# Lab notebook: a nanobody against the DUF2019 domain-containing protein from Eubacteriales

Target, DUF2019 domain-containing protein: MEQVQRLIEEFITACMRLQESEEAGDYKTTNLQYDKLKKIRANLRTIGKHAFEEIIPLISNENIYVRYNAAFSIIPIEPEKARNTLNEIANSRGIIAFTSKMTLQEWDNGNLKFD

Starting nanobody (VHH), numbered sequentially along the chain: QVQLQESGGGLVQAGGSLRLSCAASGNISSIYGMGWYRQAPGKERELVASISRKGYTYYADSVKGRFTISRDNAKNTVYLQMNSLKPEDTAVYYCAASKYKGFFGIAINEKQYQYWGQGTQVTVSS

A model of the two together, with the target as the first chain:
Amino acid sequence: MEQVQRLIEEFITACMRLQESEEAGDYKTTNLQYDKLKKIRANLRTIGKHAFEEIIPLISNENIYVRYNAAFSIIPIEPEKARNTLNEIANSRGIIAFTSKMTLQEWDNGNLKFD
Amino acid sequence: QVQLQESGGGLVQAGGSLRLSCAASGNISSIYGMGWYRQAPGKERELVASISRKGYTYYADSVKGRFTISRDNAKNTVYLQMNSLKPEDTAVYYCAASKYKGFFGIAINEKQYQYWGQGTQVTVSS
């Protein structure tokens, strides 16, 4: 049984649901998935550094919301990989591209806060 | 429900300044972000500036450096300080509020805002 693997699968699922709900204008589901992602990150941190690092490979996931959320999560531990991924997403279109642009801006300004 | 009331619009000469206010009342605990949109005649409504509960801010490129958004949590009021006004800033300015949390509490898509004020006219003469 892999507690960490289940959390990573839940992370991916939550990101995909976040994309669907955000594009549909469903703020309730969007907020739920955002909160779930915060809890998943917290749970991975509680297990240990090795568990949290299992987010890193997700910066290469096929889903752009998975890539964004993974990149955001790993800023403190893999800043170069995070920045490269966020730049790629920022050059795309839609809400997630804007979110990525804002992430980079606040990071560069020293204002970015992590949960 | 949330009610939004704008004030502070008016007529001003190019290069001048105005300060818009948006007072929020009602069930404000459900609001994670507030912003200012503007709409000139014949144009689409566009996001001008946004501020989150956590203090994150966003500015459209056309106003960056000239406009400042801020909030007074005690008064549940958001302000837009508009400096170096240009004739192209002429529009009806709308306050809007969003229930979306997100990473920043900043929403950029008009569909992400559930509550809108009635609008206040800003006219910048040359």
């Amino acid at each position: 049984m892999e507690q960490v693997q289940r959390l990573i699968e839940e992370f991916i699922t939550a990101c995909m649901r976040l994309q669907e709900s955000e594009e549909a204008g469903d703020y309730k589901t969007t907020n739920l998935q955002y909160d779930k992602l915060k809890k998943i990150r917290a749970n991975l941190r509680t297990i240990g550094k090795h568990a949290f690092e299992e987010i890193i490979p997700l910066i290469s996931n096929e889903n752009i919301y998975v890539r964004y959320n993974a990149a955001f999560s790993i800023i403190p531990i893999e800043p170069e990989k995070a920045r490269n991924t966020l730049n790629e997403i920022a050059n795309s279109r839609g809400i997630i591209a804007f979110t990525s642009k804002m992430t980079l801006q606040e990071w560069d300004n020293g204002n970015l806060k992590f949960d | 429900q949330v009610q939004l009331q704008e004030s502070g619009g008016g007529l001003v000469q190019a290069g001048g300044s105005l300060r818009l206010s948006c007072a929020a009342s009602g069930n404000i605990s459900s609001i994670y972000g507030m912003g200012w949109y503007r709409q000139a005649p014949g144009k689409e409504r566009e996001l001008v500036a946004s501020i989150s509960r956590k203090g994150y801010t966003y500015y459209a490129d056309s106003v960056k450096g000239r406009f400042t958004i801020s909030r007074d949590n005690a008064k549940n009021t958001v302000y837009l300080q508009m400096n170096s006004l240009k004739p192209e800033d002429t529009a009806v300015y709308y306050c809007a509020a969003s229930k979306y949390k997100g990473f920043f509490g900043i929403a950029i898509n008009e569909k992400q805002y559930q509550y809108w004020g009635q609008g206040t006219q800003v006219t910048v003469s040359s």

Structures and outcomes alike are computed, not measured: each change in binding reflects how a structure prediction model rated that variant's interface.

## Trial 1: Tyr100Met and Asn109Thr

The first variant changed two residues of the nanobody's third loop, CDR3: Tyr100Met and Asn109Thr. The modelled interaction got stronger, and this variant became the current lead. Tyr100 had lain against the target's Gly25, Tyr27 and Thr30, with a side-chain hydrogen bond to the backbone of Gly25. Met100 gave up that bond but kept the three neighbours and added Glu22. Thr109 still touched the target's Ile95, as Asn109 had, and the nanobody's unchanged Ile108 now reached Ile95 too. Methionine's flexible, nonpolar chain may suit this surface, but the pair was not separated.

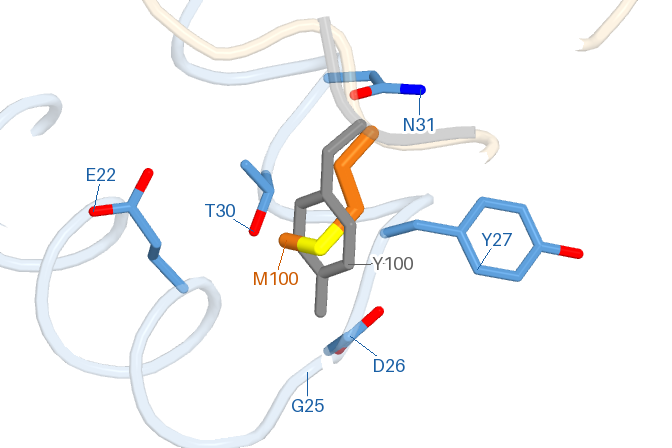
Close-up of Tyr100Met, with the old side chain in gray, the new one in orange and target residues, including Glu22, Gly25, Tyr27 and Thr30, in blue. Each close-up shows one of several predicted models, with close polar atoms joined by dashes; the text counts only contacts that most of the models share.

## Trial 2: Tyr56Phe and Phe104Leu

This variant paired Tyr56Phe, in CDR2, with Phe104Leu, in CDR3. The two together were predicted to be neutral, so the current lead stayed. Tyr56 had rested on the target's Glu106 and hydrogen-bonded to the backbone of Lys113; Phe56, lacking the hydroxyl, kept only the Glu106 contact. Phe104 had touched the target's Thr99, Met102, Thr103 and Leu112, whereas Leu104 touched only Met102. The lost contacts did not show up as a cost, and the contacts do not say why.

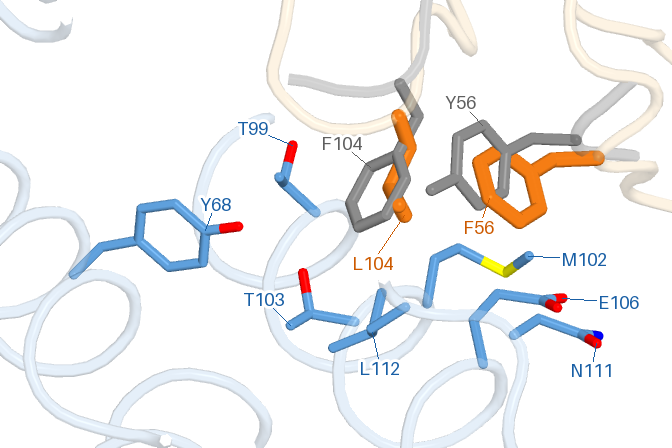
Close-up of Tyr56Phe and Phe104Leu, with the target's Met102, Thr103, Glu106 and Leu112 among the residues drawn.

## Trial 3: Phe104Leu

Here Phe104Leu was tested alone on the current lead. Predicted binding was about the same, and the mutation was not carried forward. As before, the smaller Leu104 kept the target's Met102 but lost Thr99, Thr103 and Leu112. Staying nonpolar may have been enough to hold the prediction level.

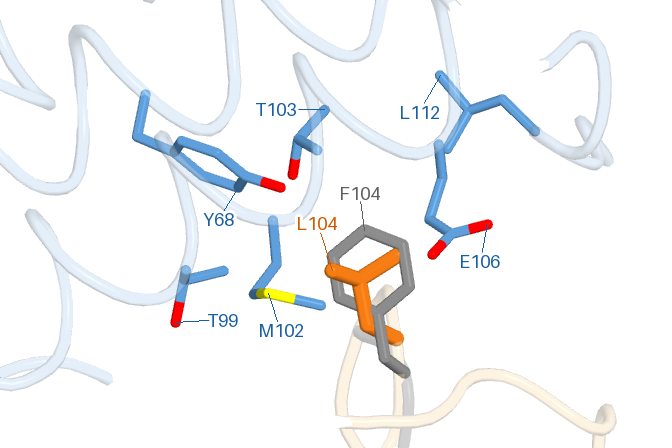
Close-up of Phe104Leu, with the target's Thr99, Met102, Thr103 and Leu112 among the residues drawn.

## Trial 4: Met100His and Gln114Leu

Two CDR3 mutations were combined, Met100His and Gln114Leu. The variant was predicted to be deleterious, and the current lead stayed. Met100 had been in contact with the target's Glu22, Gly25, Tyr27 and Thr30; His100 made only marginal contact with Tyr27, Thr30 and Asn31. Leu114 still lay against Tyr27, as Gln114 had. The more polar histidine may have fitted this patch less well, though Gln114Leu could have contributed.

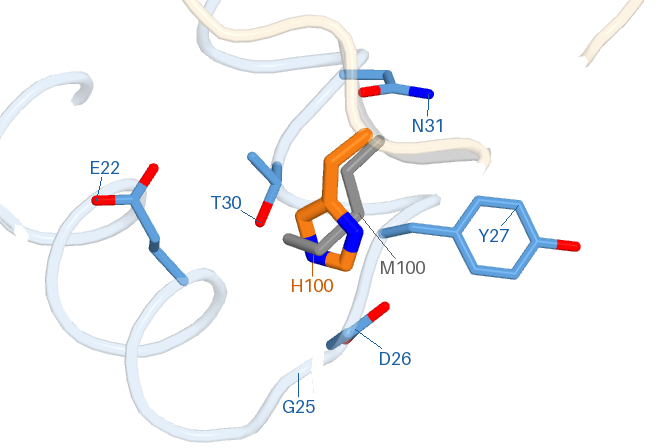
Close-up of Met100His, with the target's Glu22, Gly25, Tyr27 and Thr30 among the residues drawn.

## Trial 5: Thr57Ser

Thr57Ser trimmed a small CDR2 side chain by one methyl group. It was predicted to be neutral and was not adopted. Thr57 had sat at the margin of the interface, loosely near the target's Met102, Gln105 and Glu106, and Ser57 was loosely near Met102 alone. With so little contact to begin with, there was probably little to lose.

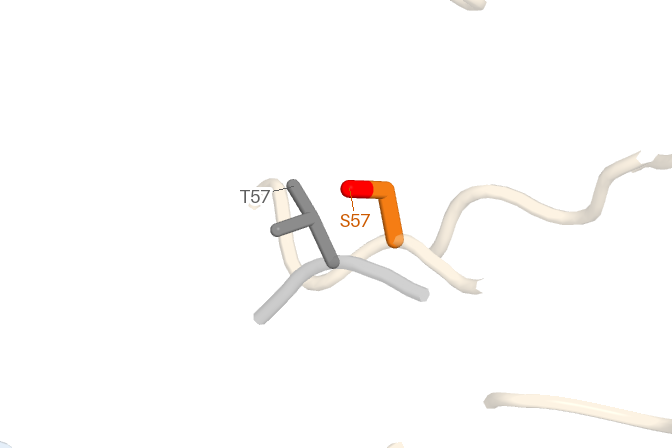
Close-up of Thr57Ser, with no target residue close enough to be drawn.

## Trial 6: Ile108Tyr

In CDR3, Ile108Tyr replaced a branched nonpolar side chain with a larger aromatic one. The modelled interaction was essentially unchanged, and the current lead kept Ile108. Ile108 had touched the target's Ile95 and Phe98; Tyr108 held on to Phe98 but not Ile95. Contact between two aromatic rings may have made up for the lost neighbour.

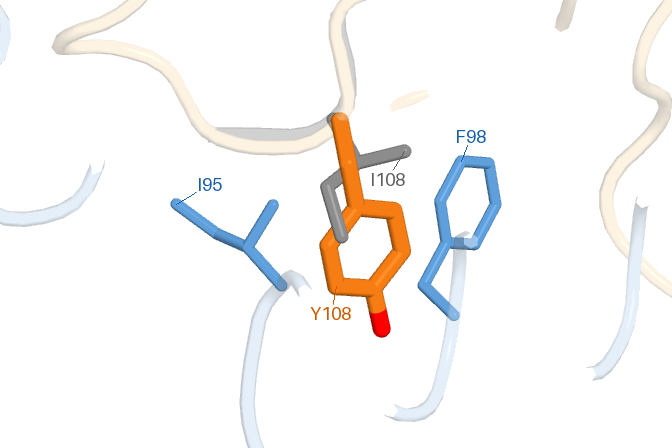
Close-up of Ile108Tyr, with the target's Ile95 and Phe98 drawn.

## Trial 7: Tyr58Met

Tyr58Met exchanged an aromatic CDR2 residue for a flexible nonpolar one. This was predicted to be neutral, leaving the current lead in place. Tyr58 had rested against the target's Phe98 and Met102, and Met58 kept Phe98 only. The nonpolar contact with Phe98 apparently did not require an aromatic partner.

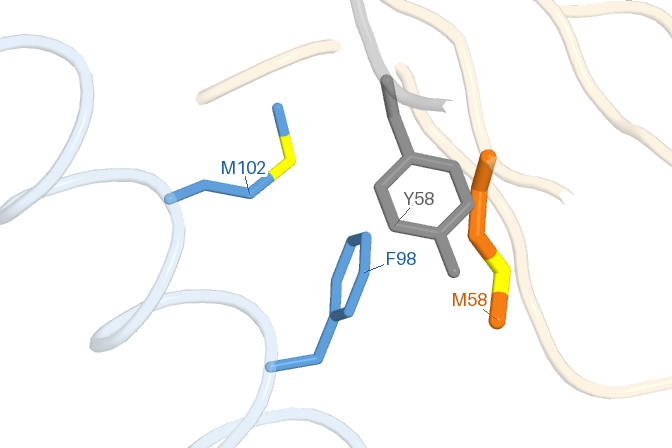
Close-up of Tyr58Met, with the target's Phe98 and Met102 drawn.

## Trial 8: Phe103Tyr and Ile106Gln

This variant joined two CDR3 mutations, Phe103Tyr and Ile106Gln. Predicted binding barely moved, and neither was carried forward. Phe103 had touched the target's Tyr34, Tyr68, Asn69 and Phe72; Tyr103 kept most of that and added hydrogen bonds to Arg41 and Asn69. Gln106 kept Ile106's contact with Phe98 and gained Met102. The added contacts brought no predicted gain, perhaps because burying polar groups has its own cost.

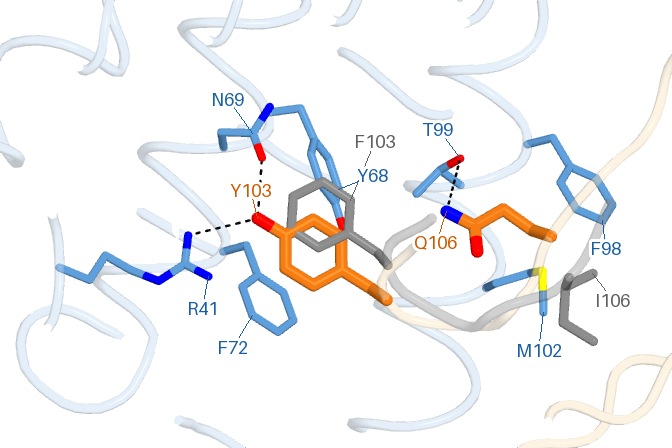
Close-up of Phe103Tyr and Ile106Gln, with the target's Arg41, Asn69, Phe72, Phe98 and Met102 among the residues drawn.

## Trial 9: Gly102Ser and Ile106Leu

Gly102Ser and Ile106Leu, both in CDR3, were made together. The pair was predicted to be beneficial, and the variant became the current lead. Gly102 had only grazed the target's Tyr34, while Ser102 formed a hydrogen bond to it through its own backbone. Leu106 kept Ile106's contact with Phe98 and added Met102. Leucine's nonpolar reach may have helped, but the two mutations were never isolated.

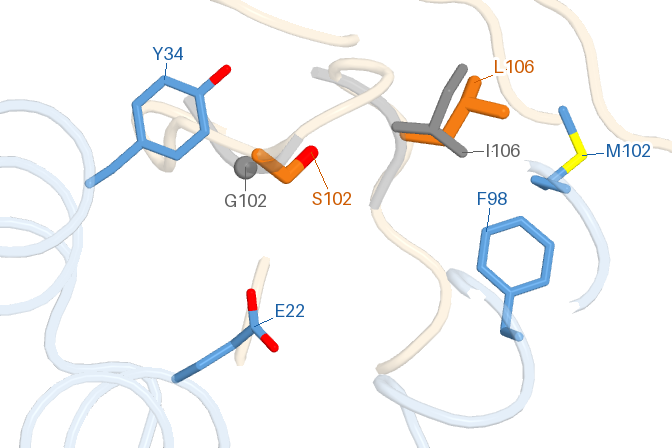
Close-up of Gly102Ser and Ile106Leu, with the target's Glu22, Tyr34, Phe98 and Met102 drawn.

## Trial 10: Met100Gln and Thr109Leu

This variant returned to two positions changed earlier, with Met100Gln and Thr109Leu. Predicted binding was far weaker, and the current lead stayed. Gln100 kept the target's Tyr27 and Thr30 but lost Glu22 and Gly25, while Leu109 still touched Ile95. Elsewhere, Leu106 lost Met102, and Ile108 and Gln112 both lost Ile95; new contacts from the nanobody's Lys111 to Glu23 and Gly25 did not compensate. The bulkier Leu109 may have disturbed its neighbours, but the shares of the two mutations are unknown.

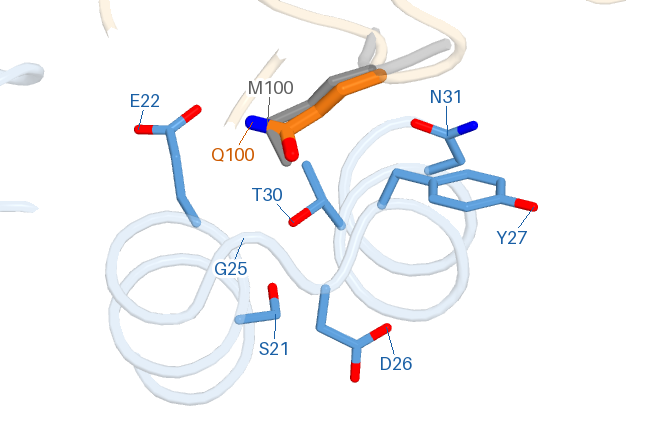
Close-up of Met100Gln, with the target's Glu22, Gly25, Tyr27 and Thr30 among the residues drawn.

## Trial 11: Phe103Ile

Phe103Ile was a single mutation, from an aromatic CDR3 side chain to a smaller, branched one. The modelled interaction got stronger, and Ile103 entered the current lead. Phe103 had touched the target's Tyr34, Tyr68, Asn69 and Phe72; Ile103 touched only Phe72. Fewer contacts came with a better prediction, which the contacts themselves do not explain.

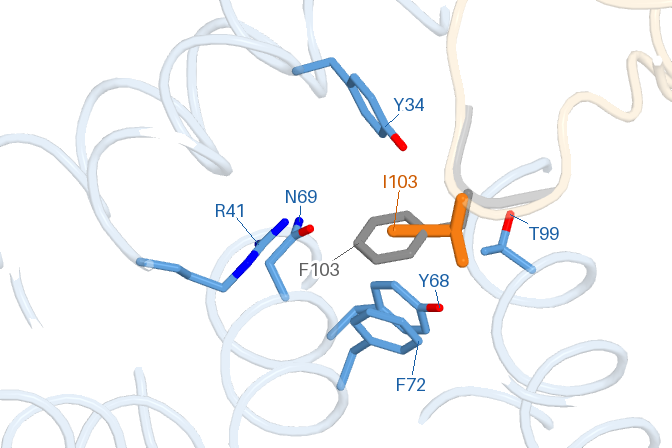
Close-up of Phe103Ile, with the target's Tyr34, Tyr68, Asn69 and Phe72 among the residues drawn.

## Trial 12: Ser102Pro and Phe104Tyr

Ser102Pro and Phe104Tyr changed two CDR3 residues on either side of Ile103. Together they were predicted to destabilize the complex severely, and neither was kept. Pro102, like Ser102, only skimmed the target's Glu22 and Tyr34. Tyr104 kept Thr103 and Leu112 but lost Thr99, Met102 and Glu106. Tyr56 also lost its hydrogen bond to the backbone of the target's Asn111, and Lys101 its contacts with Tyr34 and Asp35. Proline's rigidity may have shifted the loop, though Phe104Tyr cannot be excluded.

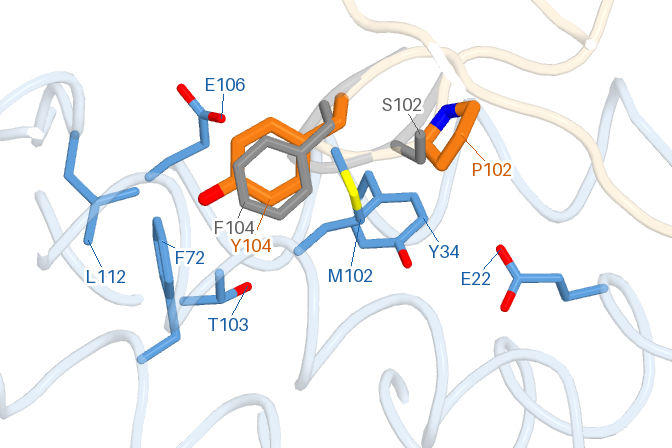
Close-up of Ser102Pro and Phe104Tyr, with the target's Tyr34, Met102, Thr103 and Leu112 among the residues drawn.

## Trial 13: Met100Lys and Lys101Ser

This variant moved a positive charge by one position, with Met100Lys and Lys101Ser. It was expected to hurt binding badly, and the current lead stayed. Lys100 formed a salt bridge with the target's Glu22 but lost Met100's contacts with Gly25, Tyr27 and Thr30. Ser101 kept the backbone hydrogen bond to Asn31 and added one from its side chain, yet lost Lys101's salt bridge with Asp35. The new charge pair evidently did not offset the combined losses.

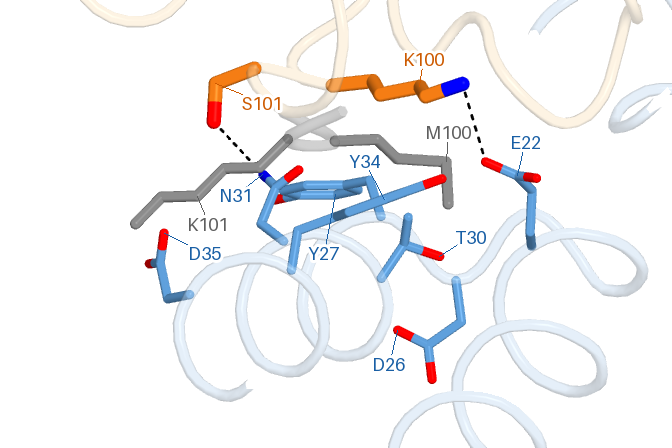
Close-up of Met100Lys and Lys101Ser, with the target's Glu22, Tyr27, Asn31 and Asp35 among the residues drawn.

## Trial 14: Leu106Asn

Leu106Asn placed a polar amide where the current lead had a nonpolar side chain. Predicted binding was weaker, and Leu106 stayed. Asn106 still touched the target's Phe98 and Met102, so the contact list was unchanged. The likely cost is a short polar group set against nonpolar neighbours, although the longer Gln106 had been tolerated earlier as part of a pair.

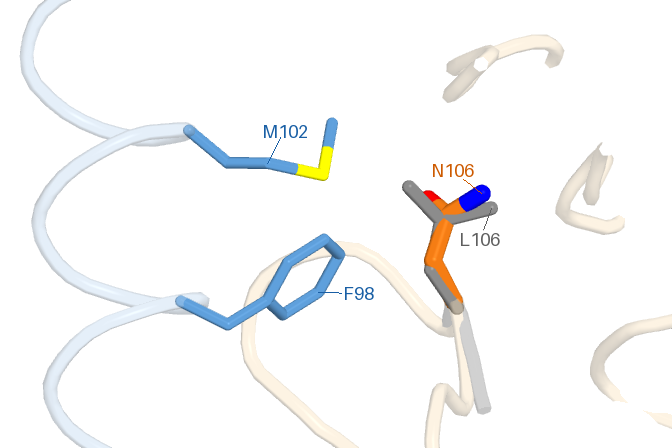
Close-up of Leu106Asn, with the target's Phe98 and Met102 drawn.

## Trial 15: Phe104Gln and Gln112Tyr

Two CDR3 mutations, Phe104Gln and Gln112Tyr, were made at once. The modelled interaction became far weaker, and the current lead stayed. Gln104 held no lasting contact with the target, losing all of Phe104's neighbours. Tyr112 kept Ile95 and gained Glu22 and Gly25, with a hydrogen bond to the backbone of Glu22. The binding pose rearranged, and Ile103 lost Phe72. Losing the nonpolar Phe104 is a plausible cause, but not an isolated one.

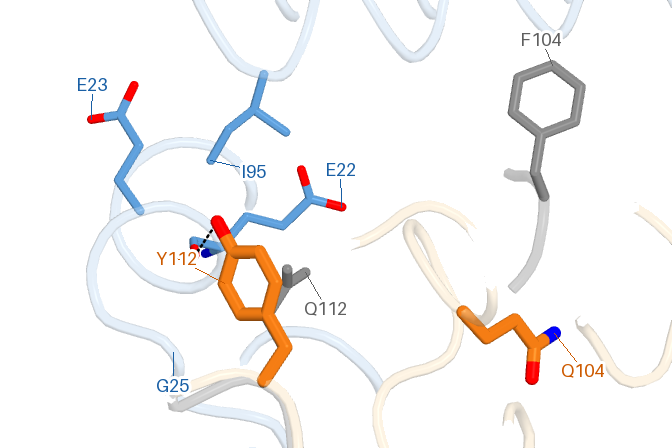
Close-up of Phe104Gln and Gln112Tyr, with the old binder laid onto the new pose and the target's Glu22, Glu23, Gly25 and Ile95 drawn.

## Trial 16: Phe104Ser and Leu106Ser

Phe104Ser and Leu106Ser shortened two nonpolar CDR3 side chains to small polar ones. The variant was predicted to be strongly deleterious and was set aside. Ser104 retained only the target's Met102, and Ser106 lost both Phe98 and Met102. Tyr58 picked up Met102, which did not make up the difference. Removing so much nonpolar surface probably weakened the contact.

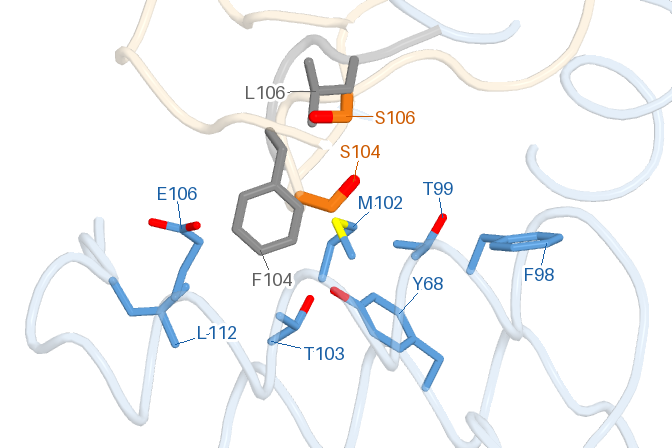
Close-up of Phe104Ser and Leu106Ser, with the target's Phe98, Thr99, Met102 and Leu112 among the residues drawn.

## Trial 17: Tyr58Phe

Tyr58Phe removed a single hydroxyl group from CDR2. The prediction was neutral, and Tyr58 stayed in the current lead. Both side chains rested on the target's Phe98. The hydroxyl had made no hydrogen bond to the target, which fits the absence of any change.

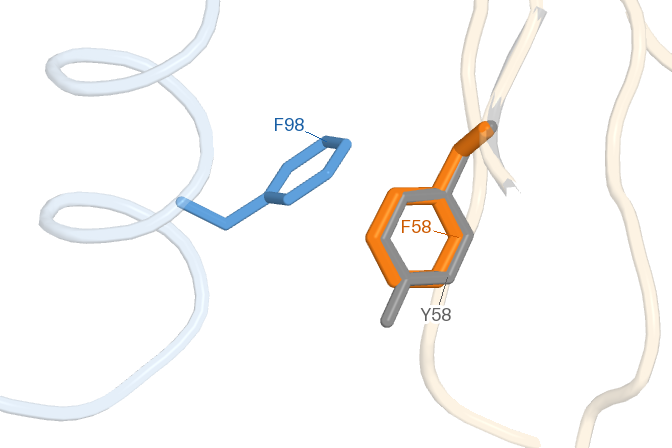
Close-up of Tyr58Phe, with the target's Phe98 drawn.

## Trial 18: Lys99Asn and Met100Glu

The variant combined Lys99Asn with Met100Glu, neighbours in CDR3. Predicted binding was far weaker, and neither mutation was adopted. Asn99 preserved Lys99's contacts with the target's Tyr27 and Asn31. Glu100 kept only Thr30 of Met100's neighbours and lay near Glu22, which carries the same negative charge. That repulsion is a likely contributor, though the loss of Lys99 was not tested separately.

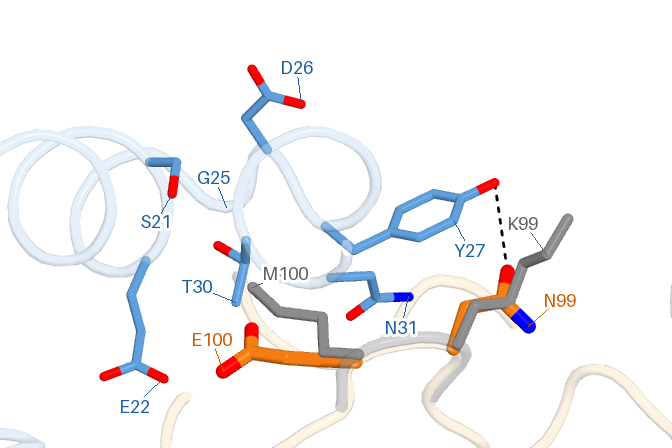
Close-up of Lys99Asn and Met100Glu, with the target's Glu22, Tyr27, Thr30 and Asn31 among the residues drawn.

## The best design

The overall best was the variant from Trial 11, carrying Tyr100Met, Gly102Ser, Phe103Ile, Ile106Leu and Asn109Thr. Its predicted binding was far stronger than the starting design's, and its interface was modelled with confidence.

Final nanobody: QVQLQESGGGLVQAGGSLRLSCAASGNISSIYGMGWYRQAPGKERELVASISRKGYTYYADSVKGRFTISRDNAKNTVYLQMNSLKPEDTAVYYCAASKMKSIFGLAITEKQYQYWGQGTQVTVSS

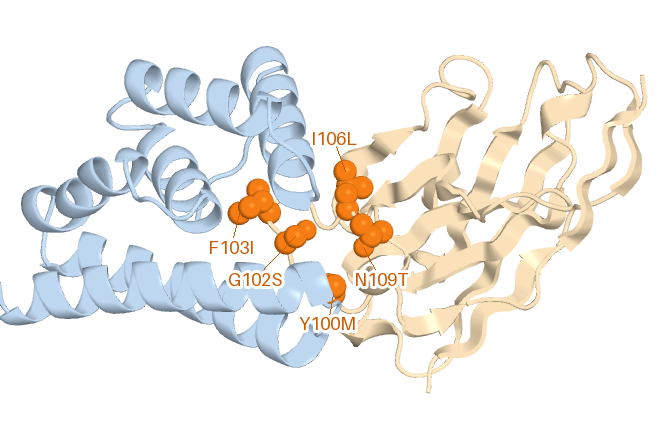
The whole final complex, with the target in pale blue, the binder in pale orange and the side chains that differ from the start as orange spheres.

## What this target wants from a binder

The predictions favor a CDR3-led interface with a nonpolar core. Position 104 should be nonpolar: phenylalanine and leucine scored alike, while the variants with tyrosine, glutamine or serine fell sharply, always alongside a second mutation. Position 106 favors leucine, facing the target's Phe98 and Met102; asparagine alone weakened the prediction. At position 103, isoleucine was favored over phenylalanine in a direct test.

Beside the target's Glu22, Gly25, Tyr27 and Thr30, position 100 appears to favor methionine. Variants with histidine, glutamine, lysine or glutamate there all did worse, but each carried another change. Glutamate is the clearest one to avoid, because Glu22 is also negative. Lys101 is worth keeping for its salt bridge with the target's Asp35, and Lys99 for its contacts with Tyr27 and Asn31, although neither was tested alone.

Serine at 102 and threonine at 109 came in with favorable pairs, while proline and leucine at those positions appeared in strongly unfavorable ones. Position 108 accepted isoleucine or tyrosine. CDR2 was more forgiving: position 58 tolerated tyrosine, phenylalanine or methionine against Phe98, and the small change at position 57 made no difference. Overall, the predictions favor keeping nonpolar side chains against Phe98 and Met102, keeping positive charge near Asp35, and not trading either for new polar contacts elsewhere.